The starting design was a 69-residue minibinder, modelled with one of its strands lying along a strand of primosomal replication protein N from Pseudomonadota. Every structure and outcome described here is a computed prediction, with no affinity measurement behind it.

Target sequence: MTFPAAATNLIRLSGQILERGALRYTPAGVPVVEFRLVHQSEQEEAGAMRRVECEMPCVAVGPTANLLTGAQTGDGLHLGGFIAARSLKSRTPVLHVKTIEFLEGNPDGIQTKR

Starting binder: GVEVVMKAKSMETARRVMKEVVKRFPELKNGLGLYIDEEGRFELDDDYVPDIEKIKKRIKEAVEELDAQ

Predicted starting complex, target first:
């Protein structure tokens, strides 16, 4: 199997936090937060409008993880990152979050408690 | 899934234990299979690690060694 260096793997997804795991650290001291994002939207496909929804397992590794420690269930996010399988054992896709934008109307206590 | 193995007495001890475990299992250093939380609990994810029982044993040994210091 060849791994091309310039292959595209860029995902953008908006949604709300459904579940957020605790802050944890790797042996190298890197912070990690796992969470699930629920997405709901209407999309045009083949001339029809469809209501779509999904839950996406997500992981933030590094400084991005620290942004999530104050986030709560229901907080709206716009995420950017890449998809990879959870592990060699599990082909479940996980969104590795590189960028986070908290959406307007987010009841996140961090944003309101400044 | 994720399994809590034990808790170190402090974050300082937990970090030292992590160093000792990585010496034996260097693949854990940059992987997503071993963690500590903010309370010093060690967590293993058996989806990312083979031989989870060997790693558990090393964690327990390292805690005992570092507590004896």
């Amino acid at each position: 199997m060849t791994f091309p260096a310039a292959a595209t793997n860029l995902i953008r997804l908006s949604g709300q936090i459904l579940e957020r795991g605790a802050l944890r650290y790797t042996p190298a001291g890197v912070p990690v937060v796992e969470f699930r994002l629920v997405h709901q939207s209407e999309q045009e496909e083949a001339g029809a409008m469809r209501r779509v929804e999904c839950e996406m397992p997500c992981v933030a590794v590094g400084p991005t993880a620290n942004l999530l420690t104050g986030a709560q269930t229901g907080d709206g996010l716009h995420l950017g990152g890449f998809i990879a399988a959870r592990s060699l054992k599990s082909r479940t896709p996980v969104l590795h979050v590189k960028t986070i934008e908290f959406l307007e109307g987010n009841p996140d206590g961090i944003q309101t408690k400044r | 899934g994720v399994e809590v193995v034990m808790k170190a007495k402090s974050m300082e001890t937990a970090r030292r234990v992590m160093k000792e475990v990585v010496k034996r299992f260097p693949e854990l250093k940059n992987g997503l299979g071993l963690y500590i939380d903010e309370e010093g609990r060690f967590e293993l994810d058996d989806d990312y690690v083979p031989d989870i029982e060997k790693i558990k044993k090393r964690i327990k040994e390292a805690v005992e060694e570092l507590d004896a210091q």

In the binder's second strand, Ile36 shared a backbone hydrogen bond with target Tyr25, while Tyr35 lay across target Arg24, Tyr25, Thr26 and Val32. Binder Met18 and Val22, from the first helix, joined Leu34 around Pro27 in a target loop. Binder Glu38 rested against target Leu23, and binder Glu43 formed a salt bridge with target Arg24.

A second patch gripped another target loop. Binder Asp45 and Asp47 formed salt bridges with target Arg86, although Asp45 also sat near the like charge of target Glu34. Binder Asp46 and Asp47 made backbone hydrogen bonds to target Lys89 and Ser87, respectively, and binder Tyr48 leaned on Arg86. Each round applied one or more replacements to the template, meaning the best binder so far.

Round 1 tried Lys29→Tyr in a binder loop, and the predicted effect was neutral. The lysine had only grazed target Thr26, Pro27 and Ala28, whereas the tyrosine settled against Pro27 and Ala28. Elsewhere, binder Asp45 lost its salt bridge with target Arg86, which may have offset any gain. The template was unchanged.

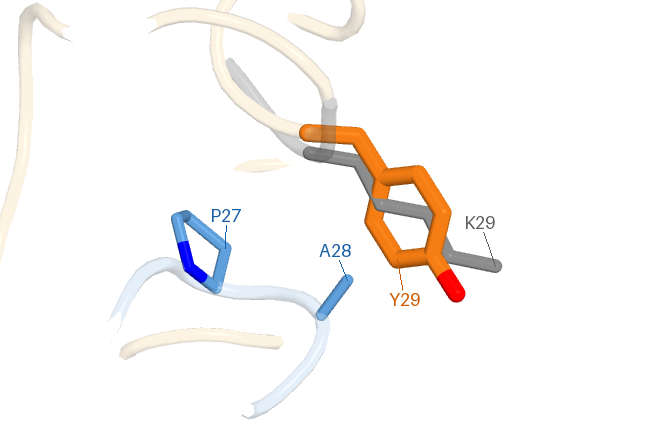
Lys29→Tyr beside target Pro27 and Ala28, with the old side chain in gray, the new one in orange and target residues in blue. Each close-up shows one of several predicted models, with close polar atoms joined by dashes; the text goes by what most predictions agree on, which may be fewer bonds.

Round 2 combined Leu34→Ile, Ile36→Gln and Tyr48→Trp, and the modelled interface deteriorated sharply. The original residues had touched target Pro27, Tyr25 and Arg86, respectively, so both patches were altered at once. The variant could not be placed reliably on the target, which left no new contacts to inspect and no way to single out one replacement. All three were discarded.

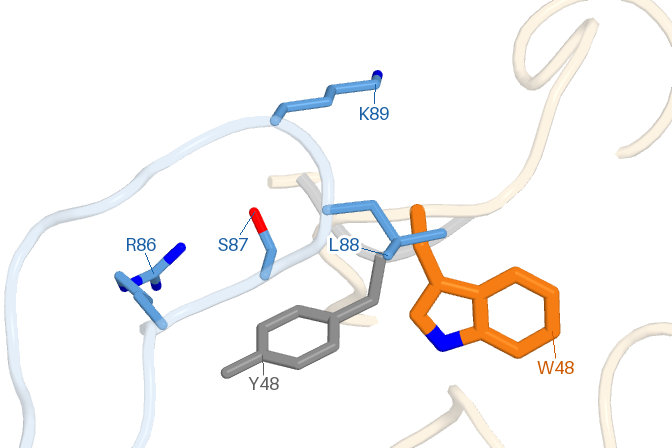
Tyr48→Trp, with the variant laid onto the template's pose, near target Arg86, Ser87, Leu88 and Lys89.

In round 3, Val49→Gln left the modelled interface about where it was. Both side chains merely brushed target Lys89 from a binder loop, so trading a hydrophobic group for a polar one probably mattered little. Valine stayed.

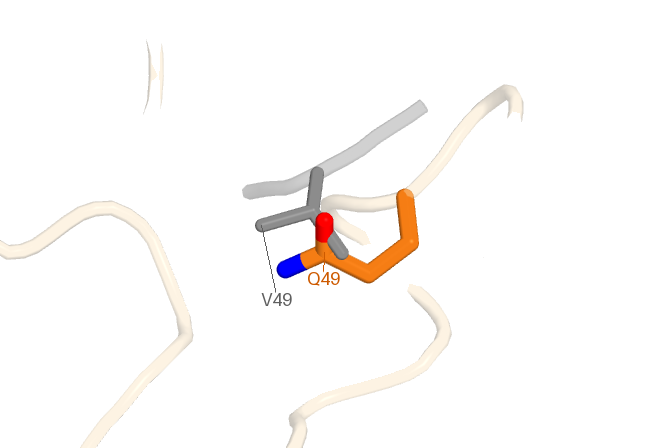
Val49→Gln, with no target residue close enough to be drawn.

Round 4 brought together Lys29→Phe, Leu34→Trp and Tyr48→Trp, with a strongly negative predicted effect. The old residues had sat by the target's Pro27 and Arg86 loops, but no dependable binding arrangement emerged for the new ones. The bulky rings may have been hard to accommodate, though their separate effects could not be told apart. None was kept.

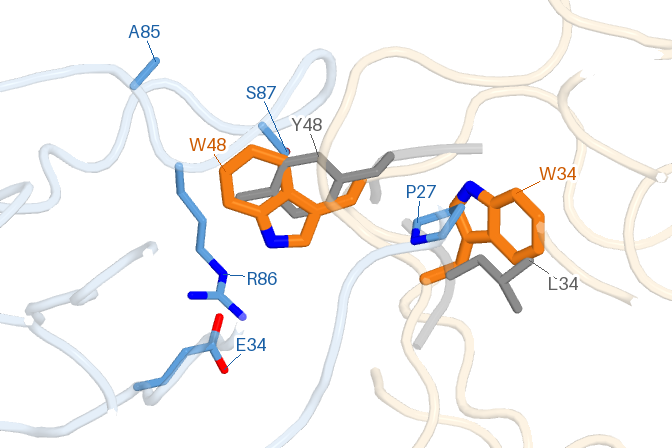
Tyr48→Trp and Leu34→Trp with target Pro27, Glu34, Ala85, Arg86 and Ser87.

With Glu38→Tyr in round 5, the modelled interface deteriorated. The glutamate had reached from a binder loop to lie against target Leu23. The tyrosine variant's position on the target was too uncertain for contacts to explain the loss, and glutamate was retained.

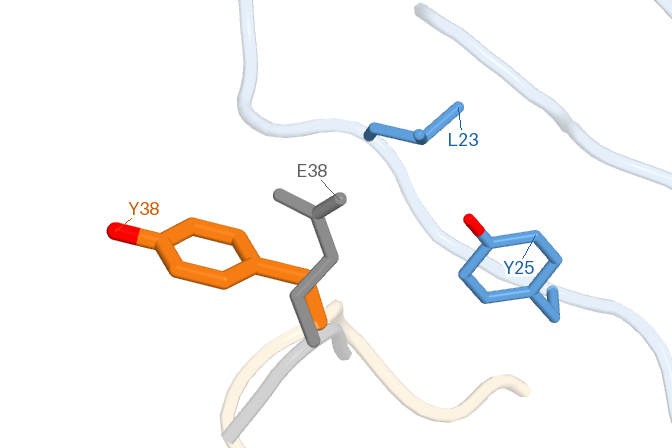
Glu38→Tyr near target Leu23 and Tyr25.

Round 6 tested Tyr48→Met, and the predicted effect was positive. Tyrosine had lain against target Arg86 and hydrogen-bonded to its backbone. Methionine gave up those contacts and rested on target Ser87, while binder Leu32 gained a contact with target Val61. A slimmer, flexible side chain may have let the binder settle more comfortably, outweighing the lost hydrogen bond. This variant became the template.

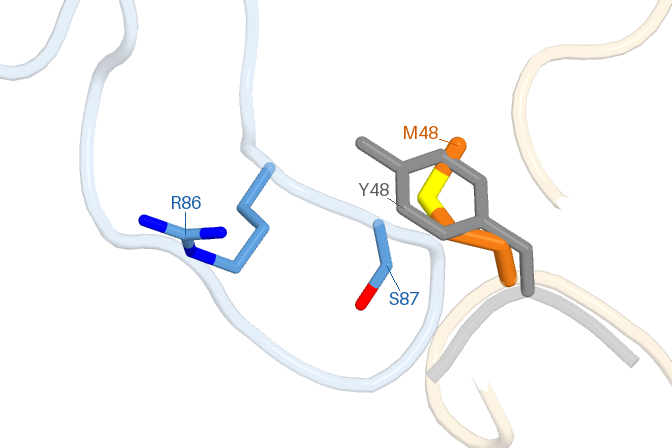
Tyr48→Met beside target Arg86 and Ser87.

Round 7 introduced Leu34→Gln, and the modelled interface deteriorated badly. Leucine had offered a hydrophobic surface to the ring of target Pro27, and with glutamine there was no trustworthy placement of the binder. A polar amide was presumably a poor substitute in this nonpolar cluster, so leucine remained.

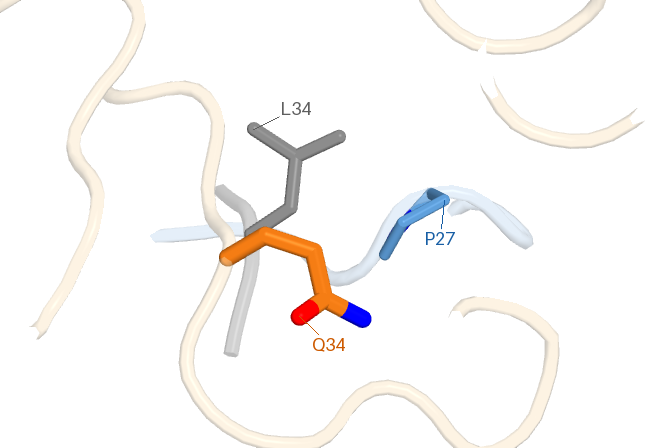
Leu34→Gln next to target Pro27.

Leu34→Arg followed in round 8, and its predicted effect was also strongly negative. Again the leucine contact with target Pro27 gave way to a complex too uncertain to interpret, and the replacement was dropped. Charge may not have been the whole problem, since the mixed variants containing isoleucine or tryptophan here had also fared badly. Leucine's particular shape may have mattered, either against the target or within the binder's own fold.

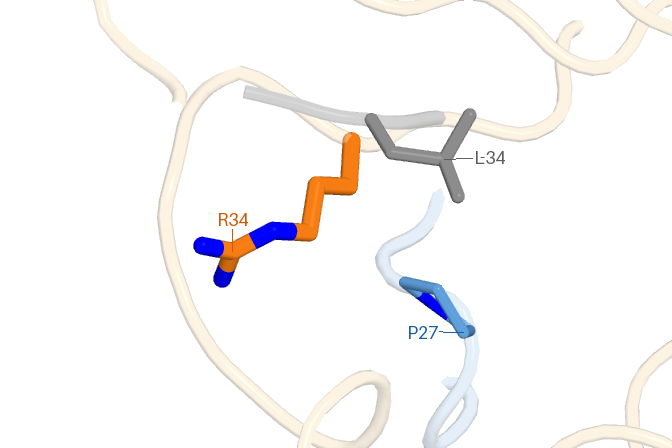
Leu34→Arg next to target Pro27.

Round 9 made Met18→Trp, Leu28→Lys and Glu38→Lys together, and the modelled interface deteriorated greatly. Tryptophan still met target Pro27, and binder position 28 still only skimmed it, but Lys38 had little of the glutamate's contact with target Leu23. Binder Met48 gained a contact with target Arg86, while binder Tyr35 came away from target Tyr25 and Thr26. That suggested a loosening along the paired strands, though no single replacement could be blamed. The template stood.

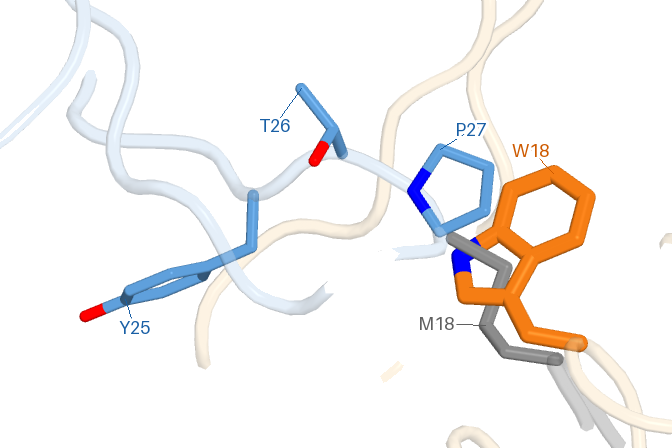
Met18→Trp with target Tyr25, Thr26 and Pro27.

Round 10 combined Leu32→Tyr, Tyr35→Thr and Met48→Leu, and the modelled interface improved. Where binder Leu32 had touched target Val61, the tyrosine spread over target Val32, Glu34 and Val59, all on strands. Binder Thr35 gave up the old ring's contacts with target Thr26 and Val32, but stayed against Arg24 and Tyr25 and added hydrogen bonding to Arg24, partly through backbone. Binder Leu48 lay on target Arg86 instead of Ser87.

Elsewhere, binder Met18 reached target Thr26, and target Arg24 gained a backbone hydrogen bond with binder Arg41 and closer contact with binder Glu43. Shrinking binder position 35 may have freed target Val32 for the new tyrosine, but the credit could not be divided. All three replacements entered the template.

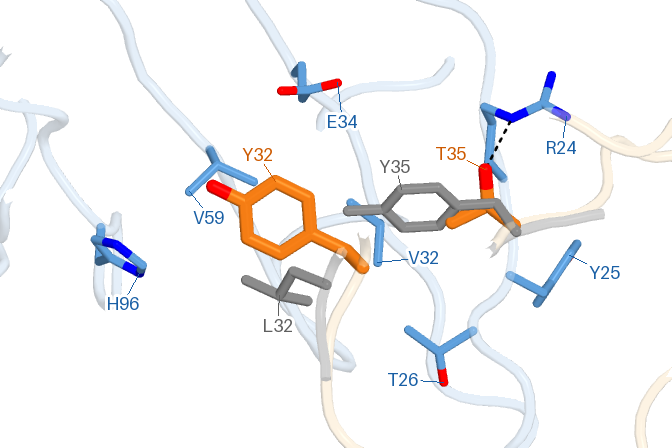
Tyr35→Thr and Leu32→Tyr among target Arg24, Tyr25, Thr26, Val32, Glu34, Val59 and His96.

The predicted effect of Lys54→Glu in round 11 was neutral. Neither residue, on the binder's second helix, made lasting contact with the target. Binder Met18 lost its contact with target Thr26 at no evident cost, and the charge reversal was not adopted.

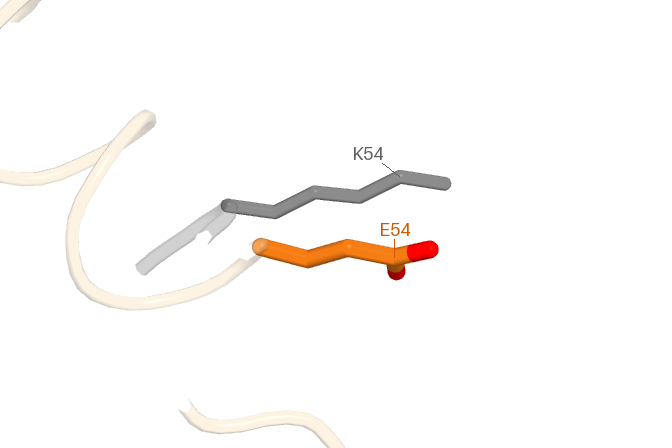
Lys54→Glu, with no target residue near enough to show.

Round 12 returned to Lys29→Tyr on the newer template, and the modelled interface held steady. As before, tyrosine turned a glancing approach into firm contact with target Pro27 and Ala28. This time no salt bridge was lost, which suggested that the added contact was itself worth little. Lysine stayed.

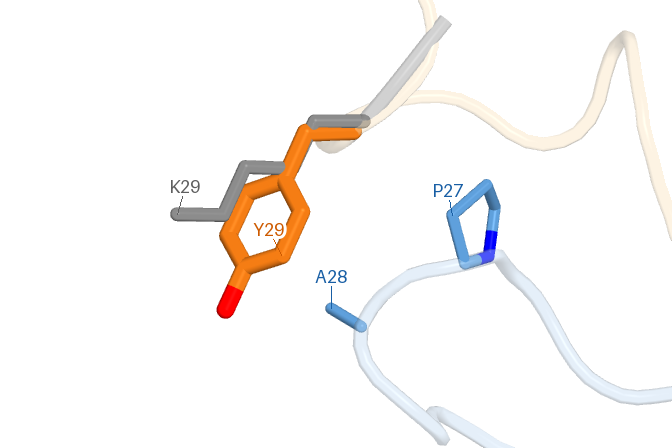
Lys29→Tyr beside target Pro27 and Ala28.

In round 13, Glu43→Phe in the binder's third strand improved the modelled interface. Glutamate had both touched target Arg24 and formed a salt bridge with it, and phenylalanine kept only the close contact. An aromatic ring can lie against arginine's flat, charged end or its aliphatic stem, which may have been worth more than a salt bridge competing with water. Binder Glu38 also gained a hydrogen bond to target Tyr25. Meanwhile, binder Leu34 drew away from target Pro27, and binder Thr35 and Arg41 lost their backbone hydrogen bonds to target Arg24. Phe43 was carried forward.

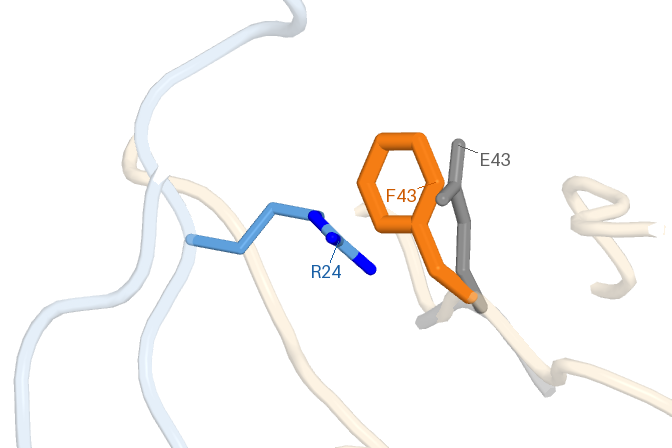
Glu43→Phe beside target Arg24.

Round 14 tried Lys7→Arg, with no appreciable predicted effect. The replacement preserved the positive charge at a binder loop position that had no stable contact with the target before or after. It was not kept.

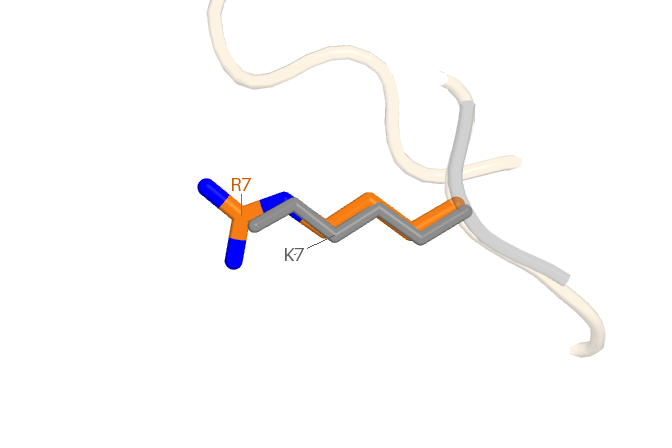
Lys7→Arg, with no target residue within drawing distance.

After Lys60→Arg in round 15, the modelled interface was much the same. Neither side chain engaged the target consistently from the binder's second helix, and the template kept its lysine.

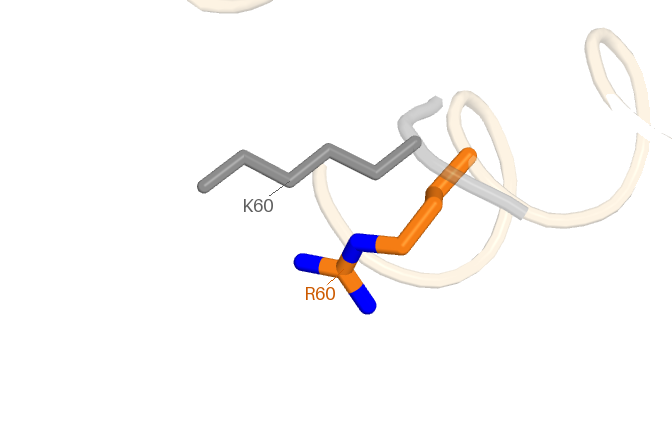
Lys60→Arg, with no target residue close enough to appear.

Round 16 tested Thr35→Asp, and the predicted effect was negative. Aspartate remained against target Arg24 and Tyr25 and exchanged threonine's hydrogen bond to Arg24 for a salt bridge. However, binder Tyr32 lost contact with target Glu34. The new charge pair may not have repaid that loss and the cost of stripping water from a carboxylate. Threonine was retained.

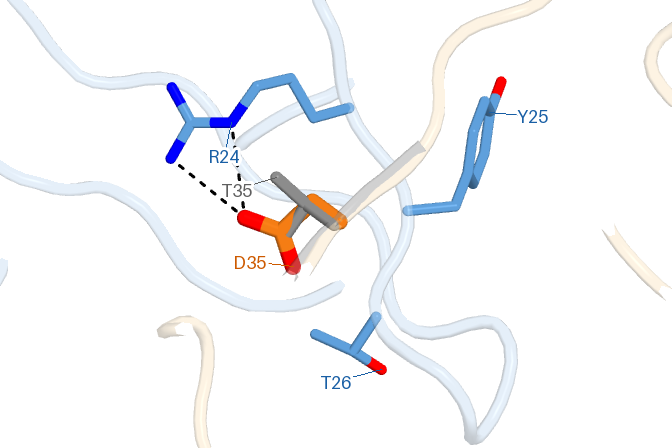
Thr35→Asp with target Arg24, Tyr25 and Thr26.

Glu64→Lys, in round 17, made little difference to the modelled interface. This second-helix position had no persistent target contact with either charge, which probably explained the indifference. The template was left alone.

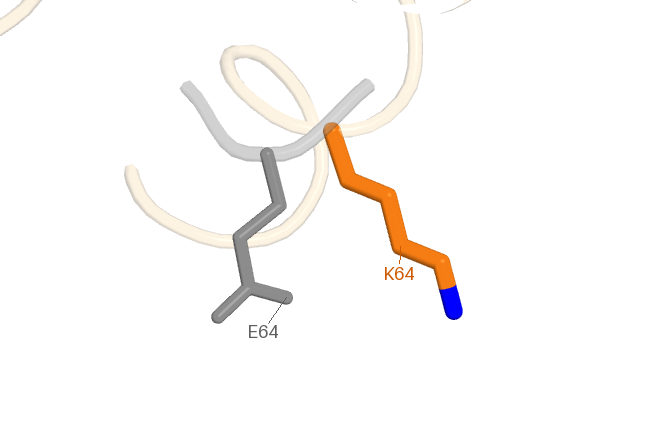
Glu64→Lys, with no target residue near enough to be drawn.

Round 18 introduced Lys29→His, and the predicted effect was neutral. Where lysine had hardly touched the target loop, histidine lay against target Ala28, and the two backbones shared a hydrogen bond. As with tyrosine, extra contact here brought no clear benefit, and the replacement was set aside.

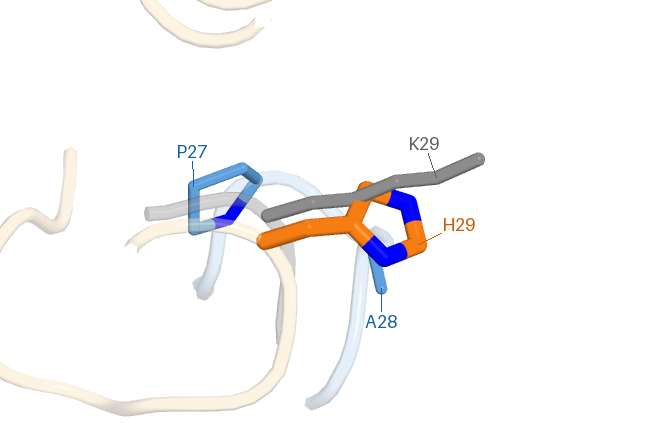
Lys29→His beside target Pro27 and Ala28.

Round 19 tried Thr35→Phe, and the modelled interface deteriorated severely. The ring covered target Arg24, Tyr25, Thr26 and Val32, as the original tyrosine had, but lacked threonine's hydrogen bond to Arg24. Binder Tyr32 lost its contacts with target Glu34 and Val59, suggesting that the two binder rings competed for neighbouring space. Binder Leu48 gained a contact with target Ser87, and binder Asp45 no longer sat near target Glu34, but these changes did not compensate. Threonine stayed.

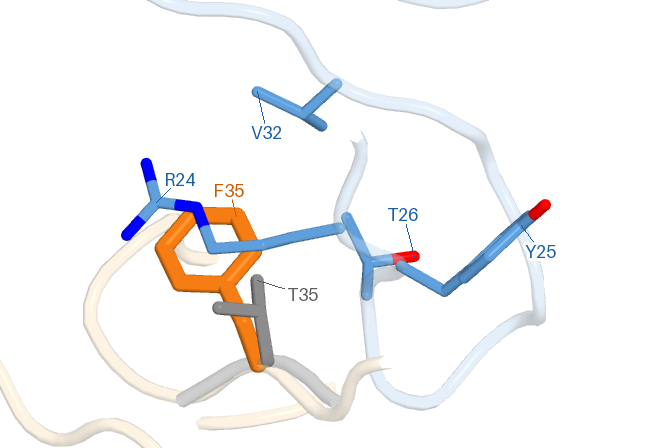
Thr35→Phe with target Arg24, Tyr25, Thr26 and Val32.

The best design overall was the template from round 13, which differed from the start by Leu32→Tyr, Tyr35→Thr, Glu43→Phe and Tyr48→Leu. Its interface was confidently modelled and greatly improved over the starting one.

Final binder: GVEVVMKAKSMETARRVMKEVVKRFPELKNGYGLTIDEEGRFFLDDDLVPDIEKIKKRIKEAVEELDAQ

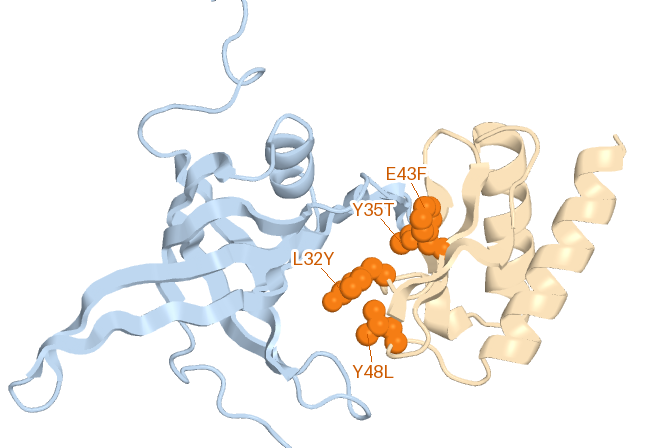
The whole final complex, with the target in pale blue, the binder in pale orange and side chains that differ from the start as orange spheres.

Taken together, the predictions favored a binder anchored on target Arg24 and Tyr25. Binder Ile36 supplied the backbone pairing, Glu38 a hydrogen bond to Tyr25, and Phe43 an aromatic face for Arg24. A small, neutral hydrogen-bonding residue at binder position 35 worked well alongside a tyrosine at binder position 32 that covered target Val32, Glu34 and Val59. Around target Pro27, the favored design kept hydrophobic Met18 and Val22, along with Leu34. At the target's Arg86 loop, it kept the aspartates at binder positions 45 to 47 and a nonaromatic hydrophobic residue at 48.

The predictions disfavored glutamine or arginine at binder position 34, aspartate or phenylalanine at 35 when Tyr32 was present, and tyrosine at 38. Tryptophan at 18, 34 or 48 appeared only in combinations that fared badly, so it remained suspect without being isolated. Replacements at binder positions 7, 29, 49, 54, 60 and 64 offered little. At both binder positions 35 and 43, an uncharged partner for target Arg24 was predicted to serve better than a salt bridge.